An arginine on a loop of the target was the most distinctive residue of the binding site, which was rich in positive charge. The target was a C_GCAxxG_C_C family protein from Verrucomicrobiota, possibly a single domain of it, and the binder was a helical minibinder of 84 residues. All structures and binding changes described here were computed, not measured.

Target sequence: MNKVEMAVASFRKPYSCAQTVYAAFAPIDAQKLDLMQQNSGGRAPEGACGALYAAMCLVPQNAEQIKKEFAERAGDFRCTEIKRNHKTPCEDCVRIASELVNKYSK

Starting design: MTYEELKERIYRRIREKYPDKASNPKYQEVIDDALEMGWDAGYVSEKLKEDFVEAMGKIDPSSAKEMSRLVFREFEKAYRKLNQ

In silico complex, binder last:
Amino acid sequence: MNKVEMAVASFRKPYSCAQTVYAAFAPIDAQKLDLMQQNSGGRAPEGACGALYAAMCLVPQNAEQIKKEFAERAGDFRCTEIKRNHKTPCEDCVRIASELVNKYSK
Amino acid sequence: MTYEELKERIYRRIREKYPDKASNPKYQEVIDDALEMGWDAGYVSEKLKEDFVEAMGKIDPSSAKEMSRLVFREFEKAYRKLNQ
Repeated sequence: MNKVEMAVASFRKPYSCAQTVYAAFAPIDAQKLDLMQQNSGGRAPEGACGALYAAMCLVPQNAEQIKKEFAERAGDFRCTEIKRNHKTPCEDCVRIASELVNKYSK
Repeated sequence: MTYEELKERIYRRIREKYPDKASNPKYQEVIDDALEMGWDAGYVSEKLKEDFVEAMGKIDPSSAKEMSRLVFREFEKAYRKLNQ
């Protein structure tokens, strides 16, 4: 099972959106789990989607491009806007963010 | 523990008090968004409660505050129990 499929399959069992994306691509300890959760549920900077936040943390050298492409695919980069105005399910946001980590990682 | 387990516990309580609303897709959409955001955050913020009342108020202004109190009280109870 590839890392994108692992992220989607494990989402909310029990991990949050940010925890899920981060854990699929990097080792995660209690400190990192807590940091990712703090940035989930619309609490990331600028109200960003937590899945996007994790992807930007994983590939900081391409963070701005990841944010741009995420917004194009999900409709917005902000969690509340995605839910309210674009109706992209959180599972798809996890998928999109994970695919972008793959695309921009080396 | 999983989000679906928490969601089912909360919906059981909502069905007891508001059976018709619990089965209505418009209400479900607002409730589900709030449960998802609370789950991912790991707690219920005042902003989340305010956003719920605003969204539910567009559908059912007379019930919005009472529904908010029910939903988030049950969320906190269920989340605490599942994390024991």

In the starting model, that arginine, R12, met the binder's N-terminal region and its third helix. The same helix also reached target residues R43, K83 and K87. Each design was made from, and compared with, the best one so far, called the template. Mutations always refer to the binder.

## Design 1: D20E, W39Y, D40E

Binder D20 had no steady target contact. W39 lay against target R12 and P14 and hydrogen-bonded to the P14 backbone. D40 formed a salt bridge with target R12, rested against S16 and C17, and hydrogen-bonded to the C17 backbone.

When introduced together, these mutations were predicted to impair binding severely, and the complex could not be modelled with confidence. Glutamate keeps the charge of aspartate but is one carbon longer, which may have been too much at position 40, although the three changes could not be separated.

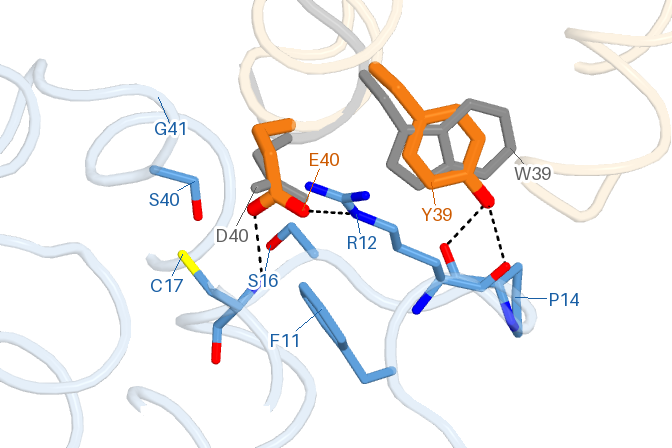
D40E and W39Y near target R12, P14, S16 and C17, with old side chains in gray, new ones in orange and target residues in blue. Each close-up shows one of several predicted models, with close polar atoms joined by dashes; the text follows the consensus of the predictions, so the two can differ.

## Design 2: A41E, Y43L, Y79R

Binder A41 and Y43 both lay against target R43, and the A41 backbone hydrogen-bonded to it. Binder Y79 only grazed target Q37.

The variant's affinity was estimated to be far lower than the template's, and no reliable pose emerged. Possible causes included crowding at position 41, loss of the aromatic ring beside target R43, and a new positive charge facing an already basic site.

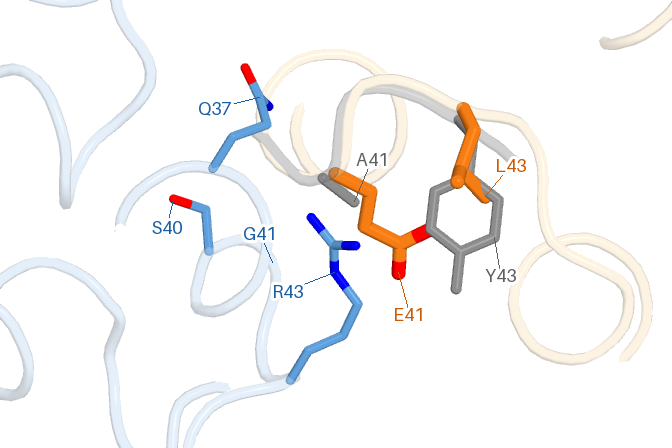
A41E and Y43L with target Q37, S40, G41 and R43.

## Design 3: E29P, E36L, A41S

Binder E29 formed a salt bridge with target K87, while E36 lay against target R12 and paired with both R12 and K83. A41 adjoined target R43.

With these three mutations, predicted binding weakened sharply and the binder's placement became uncertain. Two acidic partners for the basic site were gone, and proline may also have distorted helix 3.

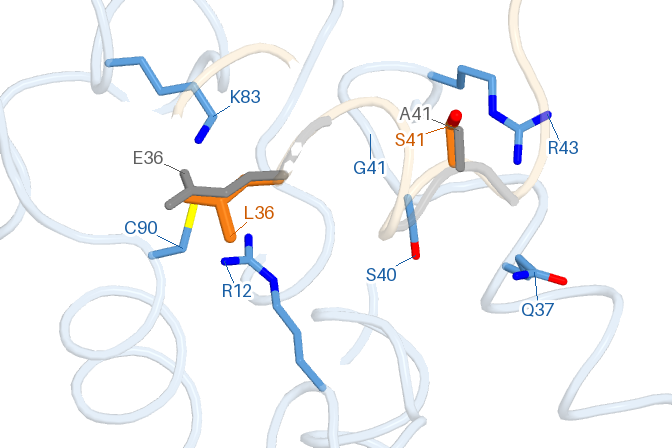
A41S and E36L, laid onto the template's pose, with target R12, G41, R43 and K83.

## Design 4: E29P, D40S, Y43L

This combination replaced the binder's partner for target K87 (E29), its aspartate beside target R12, S16 and C17 (D40), and its ring against target R43 (Y43).

The prediction flagged a large drop in affinity, with no dependable pose. Serine cannot form the salt bridge that D40 made, but either accompanying mutation could also have been responsible.

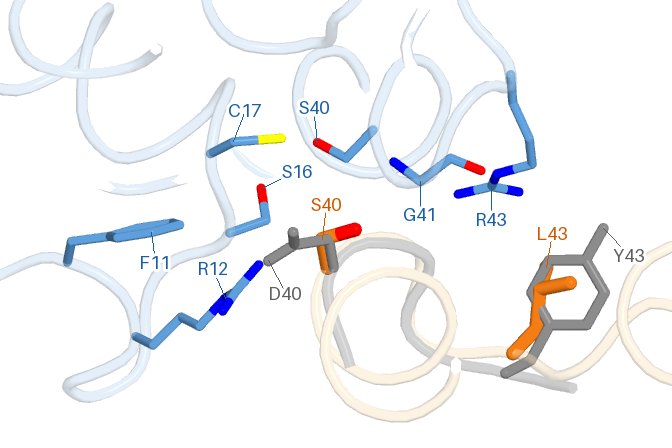
D40S and Y43L, laid onto the template's pose, with target R12, S16, C17 and R43.

## Design 5: D40E, S68A, Y79E

Binder D40 bridged to target R12 and bonded to the C17 backbone. In helix 5, S68 made no lasting contact and Y79 brushed target Q37.

The main finding was a much weaker predicted interaction, again without a trustworthy pose. D40E was the mutation shared with design 1, and the other two lay at the margin of the interface or outside it. This suggested, without proving, that side-chain length mattered at position 40.

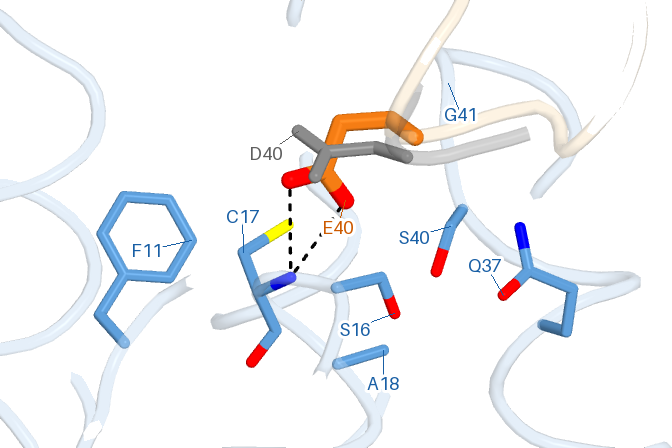
D40E with target F11, S16, C17, S40 and G41.

## Design 6: L48E

Binder L48, in helix 4, had no consistent contact with the target.

All told, the L48E variant was predicted to bind about as well as the template, and it was not carried forward. E48 formed a salt bridge with target R43, and the backbone hydrogen bond to that arginine passed from binder A41 to Y43. Binder M37 also gained contact with target G41, and Y79 a hydrogen bond to target Q37. The contacts did not explain why these additions brought no clear benefit.

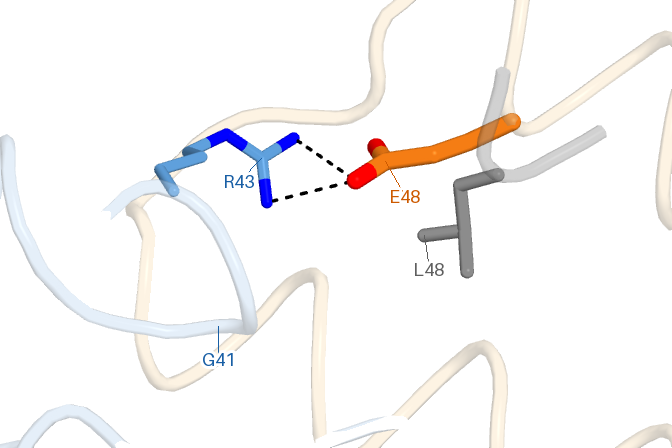
L48E with target G41 and R43.

## Design 7: Y3E

Binder Y3, in helix 1, rested against target R12, and their backbones shared a hydrogen bond.

When introduced alone, Y3E was predicted to impair binding greatly, leaving no well-defined complex. Glutamate could in principle keep the backbone bond and pair with arginine, so the likely loss was the aromatic ring, which offers arginine a broad, flat surface.

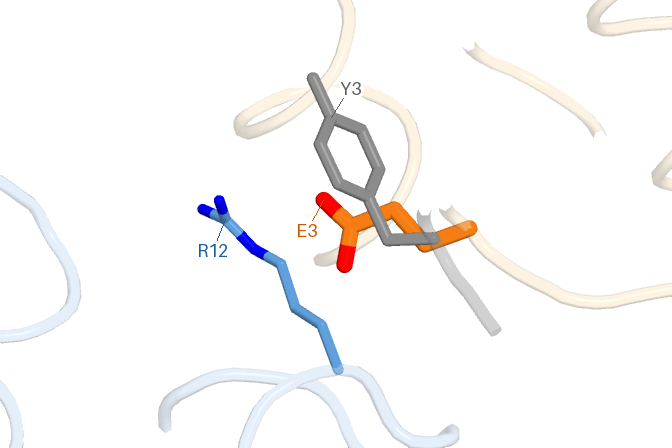
Y3E, laid onto the template's pose, with target R12.

## Design 8: E36L

Binder E36 lay against target R12 and linked it to K83 through salt bridges.

The E36L variant's affinity was estimated to fall far below the template's, and its pose was unresolved. Leucine suits a helix but cannot balance neighbouring positive charges, so the carboxylate was probably what mattered. A mutation first seen in design 3 was thus enough by itself for a large predicted loss.

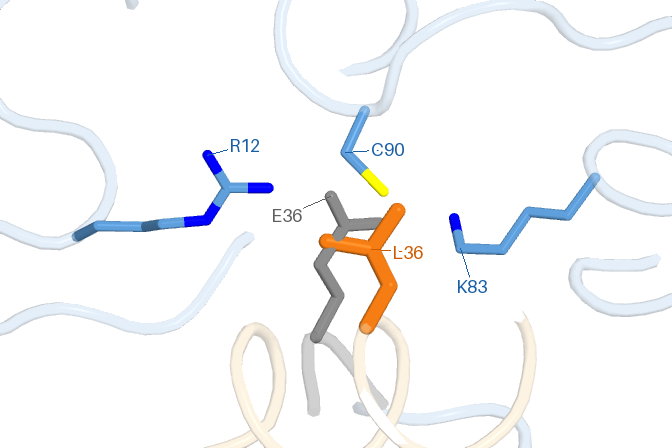
E36L with target R12, K83 and C90.

## Design 9: A41N

Binder A41 sat against target R43 and hydrogen-bonded to it through the backbone.

With A41N, predicted binding weakened plainly, though less than with Y3E or E36L, and the pose was unreliable. Asparagine is larger, more polar and less favorable in a helix than alanine. Any of these properties might have mattered, and the glutamate and serine tried here earlier were also larger and more polar.

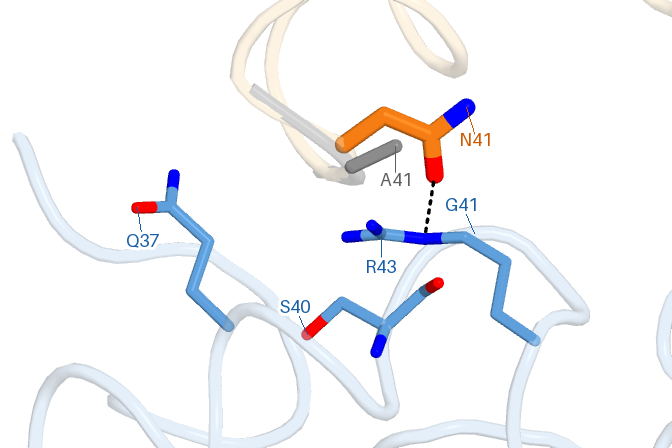
A41N with target Q37, S40, G41 and R43.

## Design 10: T2Q, Y3Q, E29K

Binder T2 touched target K13, Y3 lay against target R12, and E29 paired with target K87.

This set registered a steep fall in predicted affinity and gave no credible pose. As in design 7, the ring at position 3 was lost, which may have sufficed. E29K also placed a positive charge where it could repel target K87.

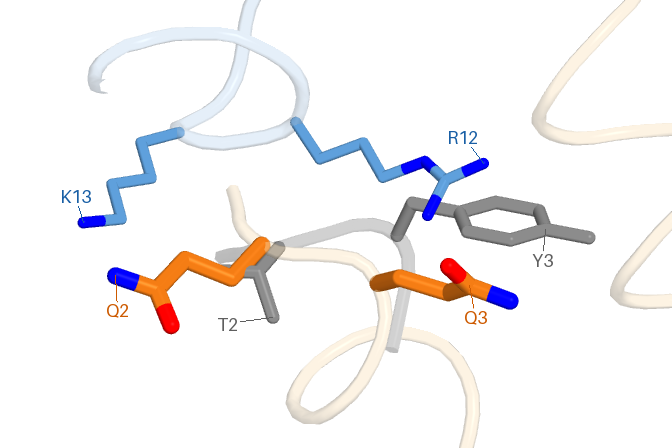
Y3Q and T2Q with target R12 and K13.

## Design 11: T2D, E29Q, W39Y

Binder T2 contacted target K13, and E29 formed its salt bridge with target K87. W39 covered target R12 and P14 and bonded to the P14 backbone.

The key result was a stronger predicted interaction, and this design became the template. D2 still touched K13, where its negative charge may have helped, although no salt bridge appeared. Y39 kept the contact with R12 and the bond to the P14 backbone. Q29 only skimmed K87, so that salt bridge was evidently dispensable here. No single mutation could be credited, but the tolerance of W39Y cast further suspicion on D40E in design 1.

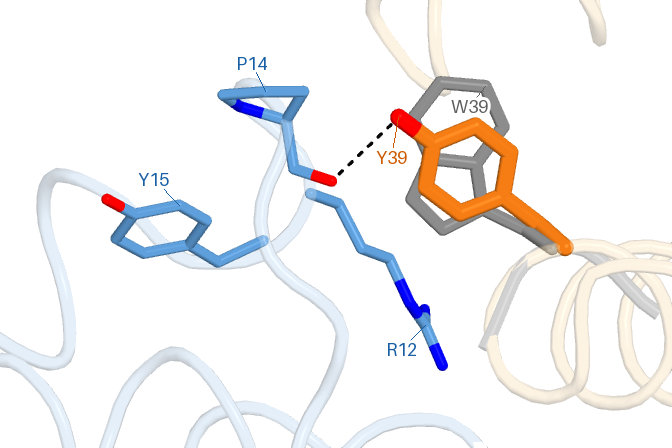
W39Y with target R12, P14 and Y15.

## Design 12: E36M

In the new template, binder E36 still rested on target R12 and paired with R12 and K83.

Overall, the E36M variant was predicted to bind far more weakly, with no convincing pose. Methionine is flexible and has about the reach of glutamate, yet it fared like leucine. Both results pointed to a need for negative charge.

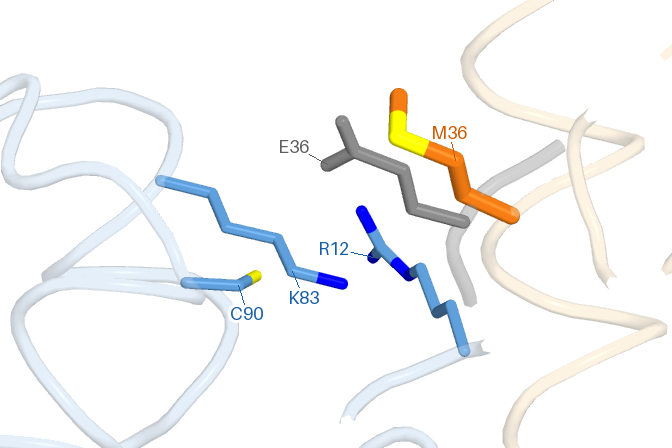
E36M with target R12, K83 and C90.

## Design 13: D2T, D40E, E74A

Binder D2, here returned to threonine, touched target K13. D40 paired with target R12 and lay against S16 and C17, while E74 had no stable contact.

Introduced into the template, these mutations were predicted to impair binding heavily, and the pose was indeterminate. Every design containing D40E had now suffered a large predicted loss, consistent with a tight space, although the mutation was never tested alone.

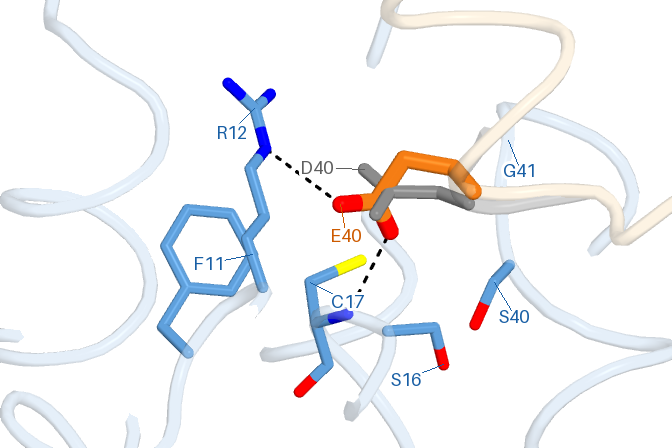
D40E with target F11, R12, S16 and C17.

## Design 14: L48E

L48E was tried again, now alongside D2, Q29 and Y39. Binder L48 still made no steady target contact.

The variant's affinity was estimated to be higher than the template's, and the mutation was carried forward. As before, E48 formed a salt bridge with target R43, binder Y43 took over the backbone hydrogen bond from A41, and binder M37 met target G41. The new charge pair was the likely source of the gain. Similar contacts had brought no clear benefit in design 6, so the effect may have depended on the rest of the binder.

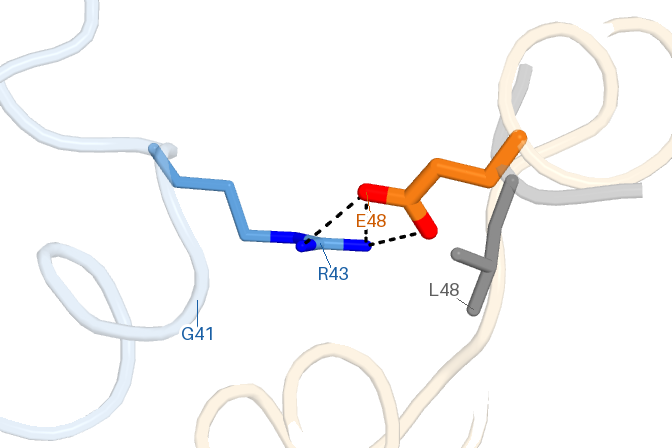
L48E with target G41 and R43.

## Design 15: D40T

Binder D40 retained its salt bridge to target R12 and its contacts with S16 and C17.

With D40T, predicted binding weakened drastically and the binder could not be placed with confidence. Threonine is similar in size to aspartate but uncharged and branched close to the backbone. Together with the serine and glutamate variants, this suggested that the position needed both negative charge and a short reach.

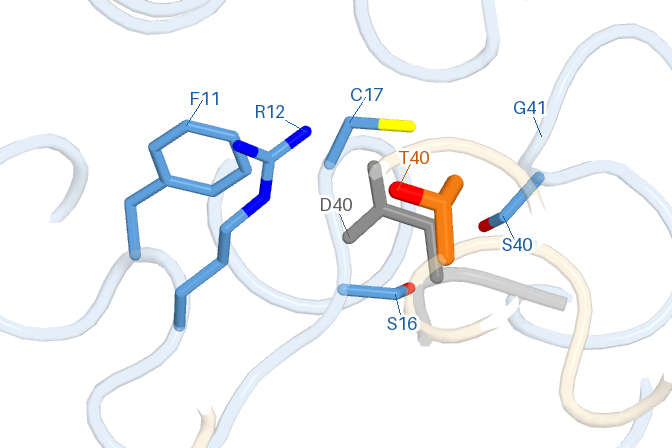
D40T, laid onto the template's pose, with target R12, S16 and C17.

## Design 16: A55E, Y79M, K81L

Binder A55, in helix 4, and K81, in helix 5, had no persistent target contacts. Y79 hydrogen-bonded to target Q37 in this template.

The prediction indicated a rise in affinity, and all three mutations were kept. E55 lay against target R84, though without a salt bridge. Neither M79 nor L81 touched the target steadily, so the bond to Q37 was lost, and binder Y39 ceased to press against target P14. An acid beside another arginine was a plausible source of the gain, but it was not isolated.

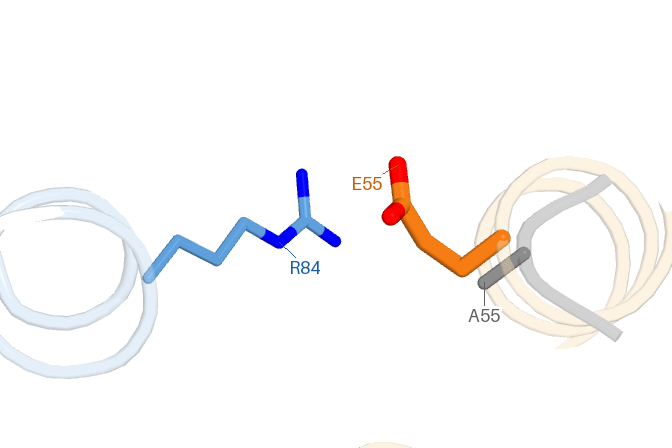
A55E with target R84.

## What the predictions favored

Design 16 was the best overall, with a confidently modelled interface and far stronger predicted binding than the starting design. It carried T2D, E29Q, W39Y, L48E, A55E, Y79M and K81L.

Final design: MDYEELKERIYRRIREKYPDKASNPKYQQVIDDALEMGYDAGYVSEKEKEDFVEEMGKIDPSSAKEMSRLVFREFEKAMRLLNQ

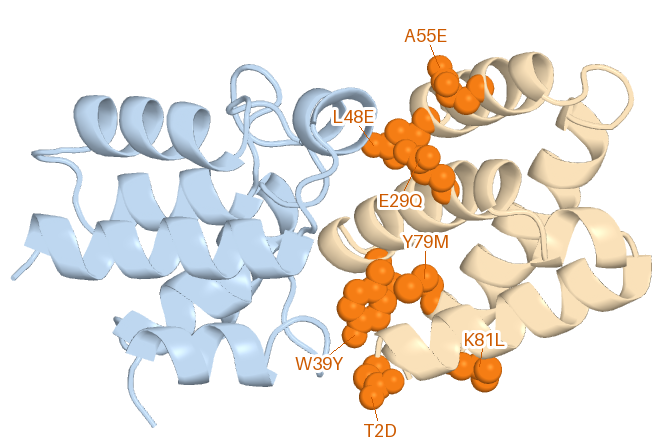
The final complex, with the target in pale blue, the binder in pale orange and the side chains that differ from the start as orange spheres.

The predictions favored a binder that surrounded target R12 with acids and aromatic rings. Position 36 called for glutamate to bridge R12 and K83, position 40 for the short acid aspartate, and position 3 for its tyrosine ring. Position 39 accepted tryptophan or tyrosine, each bonding to the target's P14 backbone. Binder D33 and M37, never varied, lay against target K83, and M37 also reached G41, C79 and T80.

Around target R43, the favored arrangement was a small alanine at binder position 41, a glutamate at 48 and a tyrosine at 43, although that tyrosine was only replaced in combinations. Acids at positions 2 and 55, beside target K13 and R84, accompanied predicted gains, while the salt bridge to K87 and the hydrogen bond to Q37 appeared expendable. The changes to avoid, by these predictions, were neutralizing E36 or D40, removing the ring of Y3, putting a larger polar residue in place of A41 and, probably, lengthening D40.